# An antibody Fv against PRTRC system protein C

The target is PRTRC system protein C from *Tenacibaculum* sp. MAR_2009_124, or possibly one domain of it. Its site combines a helical face, neighbouring strands and a connecting loop, with hydrophobic side chains set among asparagines and acidic residues.

Target sequence: MKIDQIKRNFCFVNGSEKITLDDINPTLSNEDILNHFSNLYPELTTAKIVDLGFVDGENKIEFRTIAGTKG

Starting antibody Fv: VH: QVQLQQSDAELVKPGASVKISCKASGYNVIQKPLHWVKQKPEQGLEWIGYIWMLFGTAKYNEKFKGKATLTADKSSSTAYMQLNSLTSEDSAVYFCKMYPLGYWGQGTTLTVSS VL: DIVMTQSQKFMSTSLGNRVSVTCKASQNVKLLVAWFQQKPGQSPKTLIYSANIRHSGVPDRFTGSGSGTDFTLTINNVQSEDLAEYFCQQAFGLPFTFGGGTKLEIK

Predicted complex (target, then binder):
């Protein structure tokens, strides 16, 4: 194993919908990923990064909005 | 895999309007923004805007506000771009595409001719 | 708006050679650059996204590199089917913008 990158899984919740987001480059920080997707999903502009831990071989990361904190 | 199928080429007169469609198929296509891009002959590419089909929300390049209107029918996974008050400057090939993975439609040629 | 500059509009090469297409952003766009190939009469095809990630089905001879403001698409062992126009695009900030294109020809 030459380079060991932990696979990340990004998501956010909008109403009852869970939106999954691609890890477009594993060398980008979580903040860079969030900033990028804020261009495409405006509700993410005020989101917080919540690291939900390691599940099934992936690091689960939620971009949590005010709506997401209710769900 | 995502596939994008666009409507056929259009020949229209100046002053008219046209509506170009882009039908998306694949996993979770309505959750991803669908983008529209303009290409004039022998010229570069211009980003028009995107629509998030799931919620019907759109964002536009300022250069195309008032010219283009983006809508969607999420039940058919089909996005639409209406172009208004057509002039010869609107003659171009128009593409839909999915970002970030970059699947492109086949293009729709619009010819505005007097 | 972020300007993407492809300083070489035309490039000529021979089969089997290595060529590099360059793209310069007017500001730091981190890794958020994609490369497209467009053959005459066809829609663009994505080769590289996020500066250096090869899109599914793209041959290994296409590689992307760079970060910040300077980006390169390298084509190793050029094949006849590589005759096309190549565009870069930044996805760092709205509006997303494209380079002017580089046409690759074979001598």
């Amino acid at each position: 194993m030459k380079i060991d990158q932990i696979k990340r899984n990004f998501c956010f919740v909008n109403g009852s919908e869970k939106i999954t987001l691609d890890d477009i480059n594993p060398t980008l920080s979580n903040e860079d990923i969030l900033n990028h997707f804020s261009n495409l999903y405006p509700e993410l502009t005020t989101a917080k990064i919540v690291d939900l831990g390691f599940v099934d071989g992936e690091n689960k990361i939620e971009f949590r909005t005010i709506a997401g904190t209710k769900g | 895999q995502v596939q994008l199928q666009q409507s056929d080429a259009e020949l229209v007169k100046p002053g008219a309007s046209v509506k170009i469609s882009c039908k998306a198929s694949g996993y979770n296509v309505i959750q991803k923004p669908l983008h529209w891009v303009k290409q004039k002959p022998e010229q570069g590419l211009e980003w028009i805007g995107y629509i998030w089909m799931l919620f019907g929300t759109a964002k536009y390049n300022e250069k195309f506000k008032g010219k283009a209107t983006l809508t969607a029918d999420k039940s058919s996974s089909t996005a639409y771009m209406q172009l208004n008050s057509l002039t010869s400057e609107d003659s171009a090939v128009y593409f839909c595409k999915m970002y970030p993975l970059g699947y492109w439609g086949q293009g729709t040629t619009l010819t505005v001719s007097s | 708006d972020i300007v993407m500059t492809q300083s070489q509009k035309f490039m000529s090469t021979s089969l089997g050679n290595r060529v590099s297409v360059t793209c310069k952003a007017s500001q730091n766009v981190k890794l958020l650059v994609a490369w497209f190939q467009q053959k005459p009469g066809q829609s663009p095809k994505t080769l590289i996204y996020s500066a250096n990630i090869r899109h599914s089905g793209v041959p290994d001879r296409f590689t992307g590199s760079g970060s910040g403001t300077d980006f390169t698409l390298t084509i190793n062992n050029v094949q006849s089917e590589d005759l096309a126009e190549y565009f870069c695009q930044q996805a760092f900030g709205l509006p997303f913008t494209f380079g002017g294109g580089t046409k690759l020809e074979i001598k």

Binder residues carry H: for the heavy chain or L: for the light chain, with sequential numbering along each. Residues without a prefix, such as H36 and L40, belong to the target. Each step makes one or two swaps in the parent sequence, the best design up to that point. Every structure and outcome reflects a computational prediction of the interface, with nothing measured in a laboratory.

## The loop and the helical face

The first step introduces H:P100N and L:N52H, which together are predicted to impair binding severely. In the parent, H:P100 in CDR-H3 rests against D22 and I24, while L:N52 in CDR-L2 hydrogen-bonds to N25. Losing proline may loosen its loop, and histidine may not reproduce the amide's bonding geometry. The variant cannot be placed reliably on the target, so both ideas remain conjecture. Neither swap is kept.

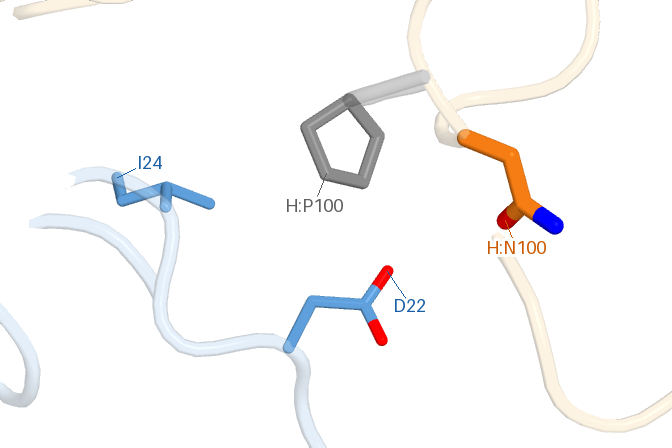
H:P100N is shown beside D22 and I24, with the old side chain gray, the new one orange and target residues blue. Here and below, any dashes link polar atoms that lie close in one sampled model; the text counts only contacts that most of the models share.

Given L:A91I, the model expects essentially unaltered binding. This CDR-L3 position keeps its backbone hydrogen bond to H36, and the larger side chain adds packing against that histidine. Elsewhere, H:Q31 loses its bond to the K18 backbone. Gain and loss may offset each other, and the parent sequence stands.

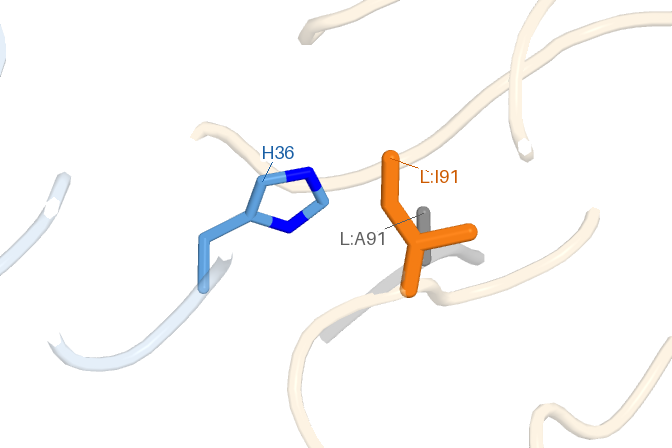
L:A91I is shown with the target's H36.

H:P33I yields a binder predicted to grip the target less firmly than the parent. Proline and isoleucine both lie against L40 and Y41 from CDR-H1, but L:L94 loses contact with N39 in the variant. Hydrophobic character alone seems insufficient here, and proline's compact ring may help seat the Fv. Proline stays.

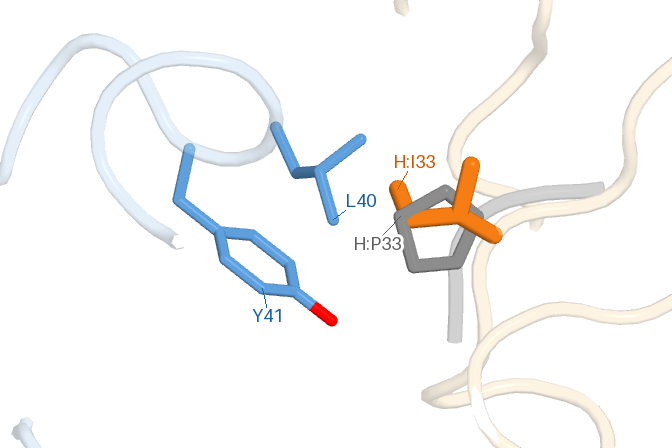
H:P33I appears next to L40 and Y41.

The binder bearing H:K32R underperforms the parent in the prediction. The CDR-H1 lysine only grazes T20, D22 and Y41, whereas arginine forms a salt bridge with D22. That apparently favourable contact does not explain the decline, and the swap is dropped.

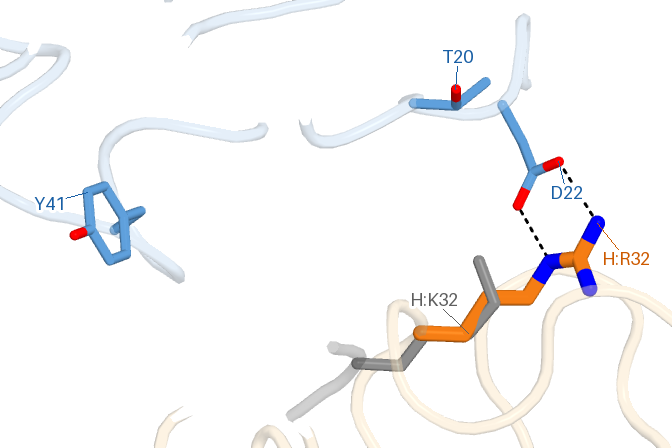
H:K32R is drawn with T20, D22 and Y41.

Introduced together, H:Y50R and L:L31Y are predicted to weaken binding greatly. H:Y50 in CDR-H2 normally lies against N39 and L40 and hydrogen-bonds to their backbone, while L:L31 in CDR-L1 touches L28. The variant has no dependable bound structure. A flexible cation may be a poor substitute for the ring beside L40, or tyrosine may crowd L28. Both swaps are discarded.

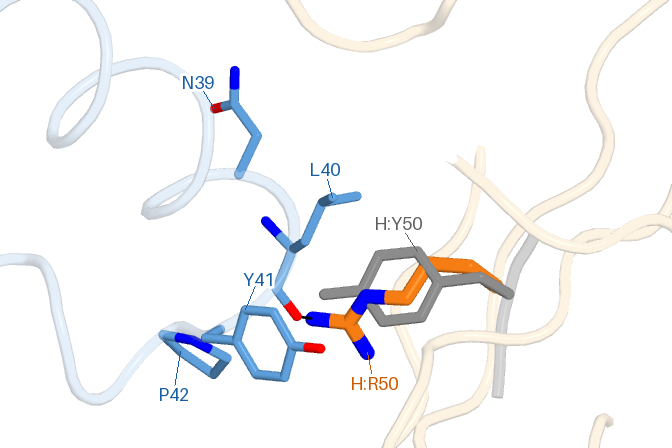
H:Y50R is shown alongside N39, L40, Y41 and P42.

## The rim and centre of the site

With H:F55H and L:S50N, binding is expected to diminish. In the parent, H:F55 in CDR-H2 leans on N14, and L:S50 in CDR-L2 fits against N25, bonding to it and to the I24 backbone. The new contacts are too uncertain to describe. Asparagine may be too large for the serine's place, although the histidine could equally be responsible. The parent is retained.

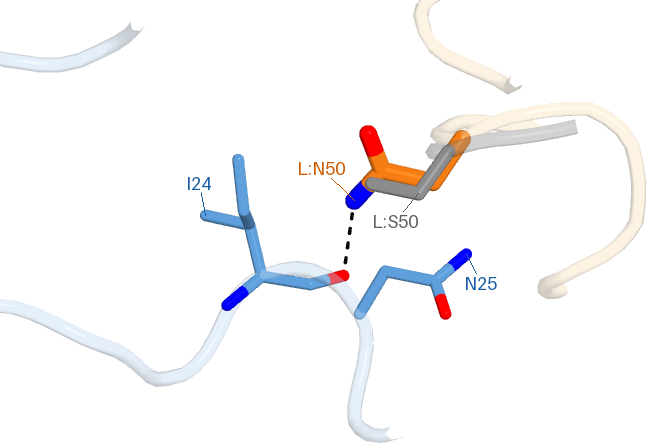
L:S50N appears beside I24 and N25.

H:N28F with H:Y99R gives a much weaker predicted grip. H:N28 in CDR-H1 only brushes T20, but H:Y99 in CDR-H3 contacts H36 and L40 and hydrogen-bonds to the histidine. Losing this central ring is the likelier cause, though the paired swaps and an unresolved binding mode leave that unproven. Neither is carried forward.

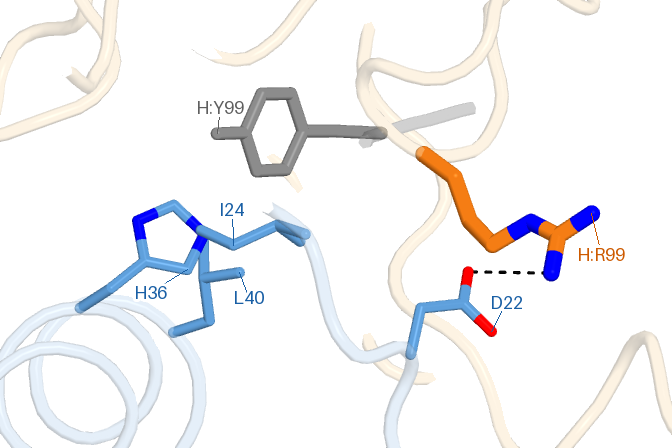
H:Y99R is drawn with D22, I24, H36 and L40.

The binder carrying H:L101V and L:F96L falls far below the parent in modelled binding. H:L101 in CDR-H3 scarcely reaches D22, while L:F96 in CDR-L3 presses on L40. Both swaps preserve hydrophobicity, yet no reliable complex emerges. The smaller side chains may cover L40 less well or give the binder's own loops less support. Both are set aside.

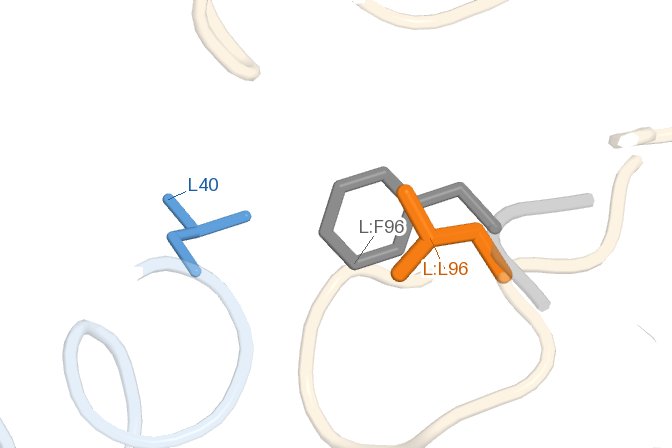
L:F96L is shown with the target's L40.

## The strand around N14

When introduced into this binder, H:F55R is predicted to improve binding. Where phenylalanine simply rests on N14, arginine hydrogen-bonds to both its side chain and its backbone, and H:W52 gains packing against N14 as well. A long hydrogen-bond donor appears to suit this polar edge better than a nonpolar ring. The variant becomes the parent sequence.

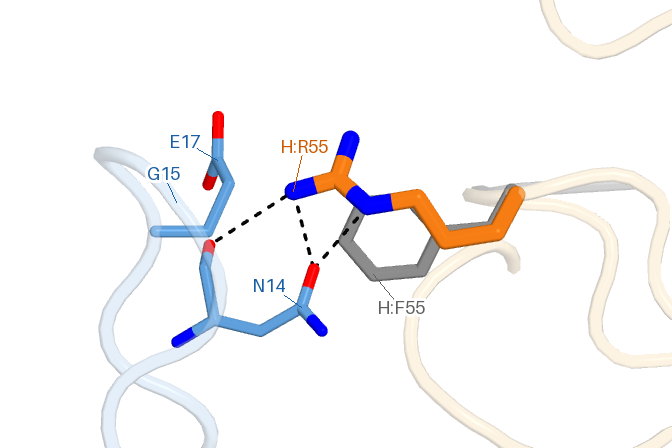
H:F55R appears with N14, G15 and E17.

Given H:R55K and L:N52I, the model expects sharply diminished binding. The hydrogen bonds from H:R55 to N14 and from L:N52 to N25 give way to glancing contacts. Lysine keeps the charge but lacks arginine's broad array of donors, and isoleucine's side chain cannot hydrogen-bond at all. Either loss could account for the decline, and the parent keeps both residues.

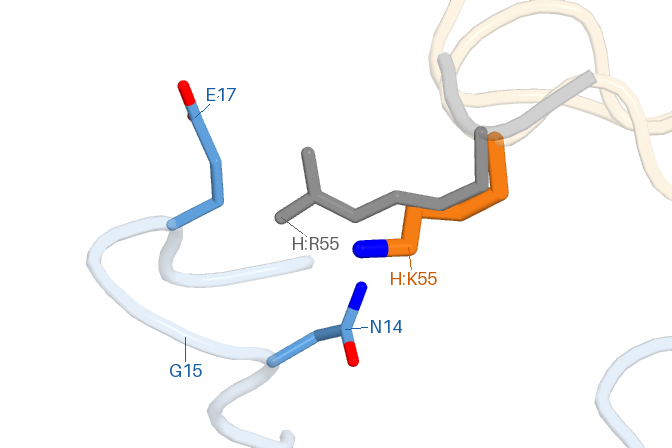
H:R55K is shown near N14, G15 and E17.

## The helical stretch from D32 to E43

H:Y99H and L:F96K yield a binder computed to hold the target less firmly. Histidine only skims H36 and L40, giving up the tyrosine's packing and its bond to H36. Lysine makes no lasting contact where L:F96, in the current parent, meets N39 and L40. The pair probably leaves L40 poorly covered, and it is not adopted.

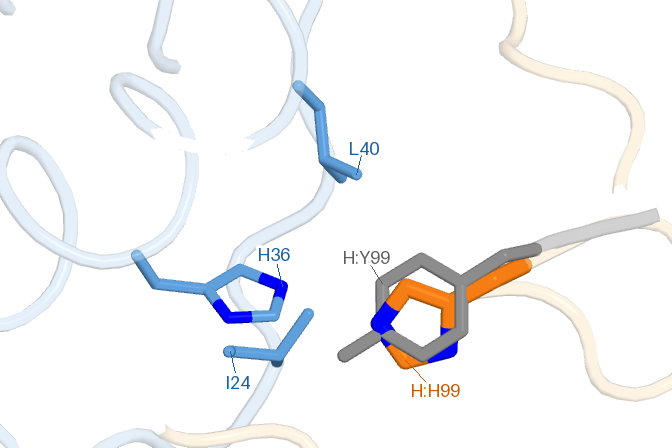
H:Y99H is drawn beside I24, H36 and L40.

The binder bearing H:Y50W and L:K30M is predicted to underperform the parent by a wide margin. Tryptophan still touches L40 but loses the tyrosine's packing on N39 and its bonds to the N39 and L40 backbone. In CDR-L1, methionine stays against D32 without the lysine's salt bridge. Each swap keeps some contact while removing a polar interaction, which suggests that bulk alone is inadequate. The parent is unchanged.

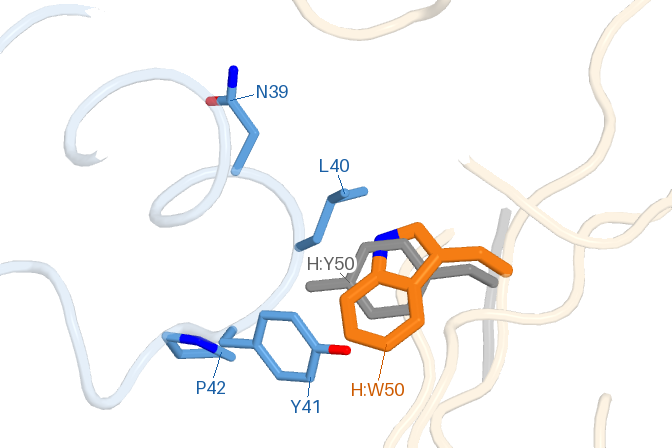
H:Y50W appears alongside N39, L40, Y41 and P42.

Introducing H:T57R and L:G93N improves predicted binding. H:T57 in CDR-H2 has no consistent partner, whereas arginine reaches E43 and forms a salt bridge. In CDR-L3, asparagine remains as marginal to N39 as glycine, although its neighbour L:L94 gains a backbone hydrogen bond to that residue. Packing is lost between H:Y50 and N39 and between H:W52 and F12. The new polar contacts plausibly outweigh those losses, but neither swap can claim the gain alone. Both enter the parent sequence.

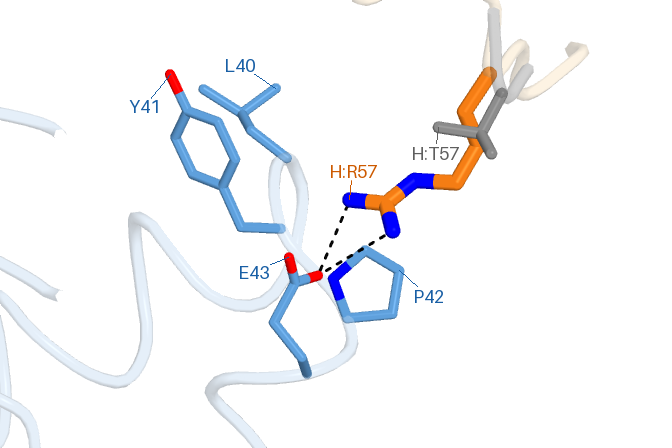
H:T57R is shown with L40, Y41, P42 and E43.

With H:W52R and L:F96G, the expected binding is greatly reduced. The CDR-H2 tryptophan spans N14, I19 and Y41. Arginine keeps only Y41 from that set and pairs with E43, while H:R57 loses its own bridge to E43 and H:R55 loses its bonds to N14. Glycine also removes the contacts of L:F96 with N39 and L40. The new arginine may merely compete for an occupied partner while aromatic packing is sacrificed. Both swaps are rejected.

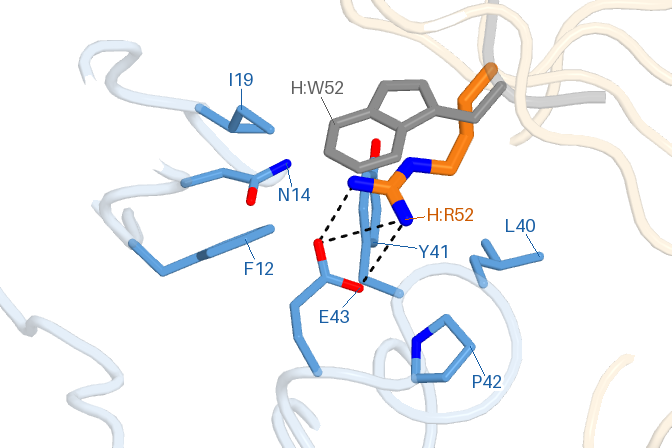
H:W52R is drawn among F12, N14, I19, L40, Y41, P42 and E43.

## The loop from D22 to L28

H:K32R, tried in the current parent, yields a binder predicted to grip about as firmly. Lysine now forms a salt bridge with D22 itself, and arginine reproduces it. Arginine thus offers no advantage in either background, although its cost differs between them. Lysine stays.

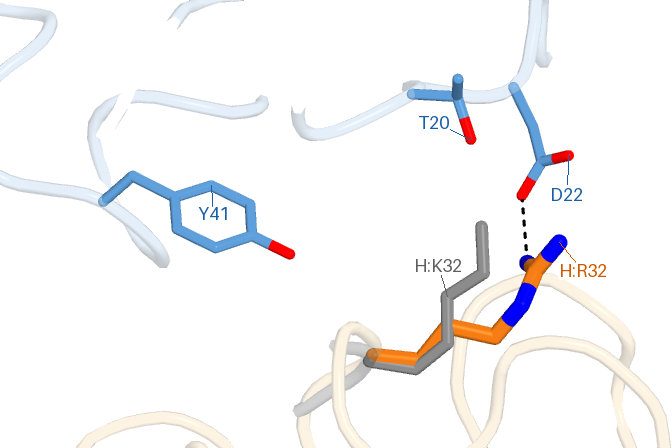
H:K32R appears beside T20, D22 and Y41.

The binder bearing L:Y49I and L:A91I outperforms the parent in predicted binding. At the framework position, L:I49 preserves the tyrosine's contact with I24, while L:I91 again adds packing to its backbone bond with H36. Nearby, L:L31 gains contact with T27, L:L32 with L28 and L:I53 with P26. L:S50 gives up its bond to the I24 backbone and its packing on N25. The light chain appears to settle more broadly along the loop. L:A91I alone makes little difference in the starting design, so the gain may come from L:Y49I, the combination or the changed background. Both swaps are kept.

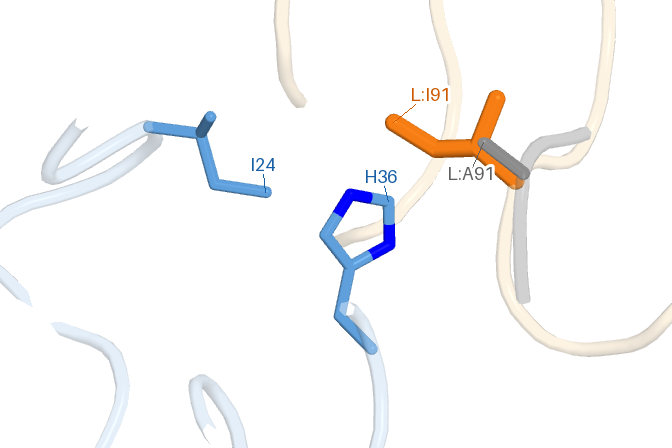
L:A91I is shown with I24 and H36.

## The assembled interface

The best design overall carries H:F55R, H:T57R, L:Y49I, L:A91I and L:G93N. It is predicted to bind far better than the starting Fv, and its interface is modelled with confidence.

Final sequence: VH: QVQLQQSDAELVKPGASVKISCKASGYNVIQKPLHWVKQKPEQGLEWIGYIWMLRGRAKYNEKFKGKATLTADKSSSTAYMQLNSLTSEDSAVYFCKMYPLGYWGQGTTLTVSS VL: DIVMTQSQKFMSTSLGNRVSVTCKASQNVKLLVAWFQQKPGQSPKTLIISANIRHSGVPDRFTGSGSGTDFTLTINNVQSEDLAEYFCQQIFNLPFTFGGGTKLEIK

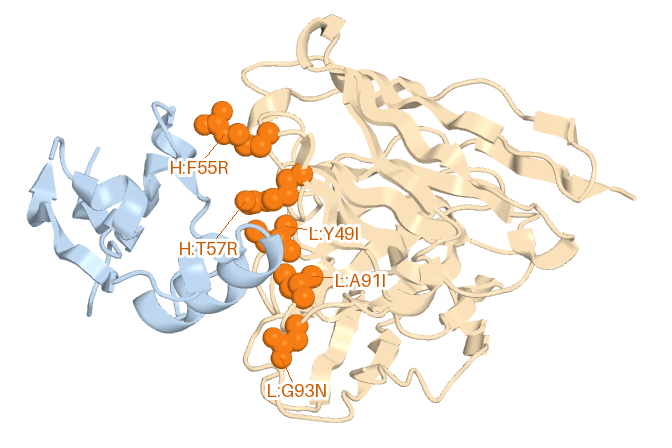
The whole final complex shows the target in pale blue and the binder in pale orange, with side chains that differ from the start as orange spheres.

The predictions favour a centre of rings around L40 and Y41, supplied by H:P33, H:Y50, H:W52, H:Y99 and L:F96, with H:Y50 also hydrogen-bonding to the target backbone. Around this centre they favour matched polar partners: arginine at H:55 for N14, arginine at H:57 for E43, lysines at H:32 and L:30 for D22 and D32, and asparagine at L:52 for N25. Aliphatic side chains at L:31, L:32, L:49, L:53 and L:91 cover the loop and H36, while the CDR-L3 backbone bonds to H36 and N39.

They disfavour designs that shrink the central aromatics or replace them with charges, remove the prolines at H:33 or H:100, or trade hydrogen bonds and salt bridges for plain bulk. Much of that evidence comes from paired swaps, so it applies more securely to the pattern than to any single position. Arginine is favoured at the polar rim, where it can reach an available partner and leave the aromatic centre in place.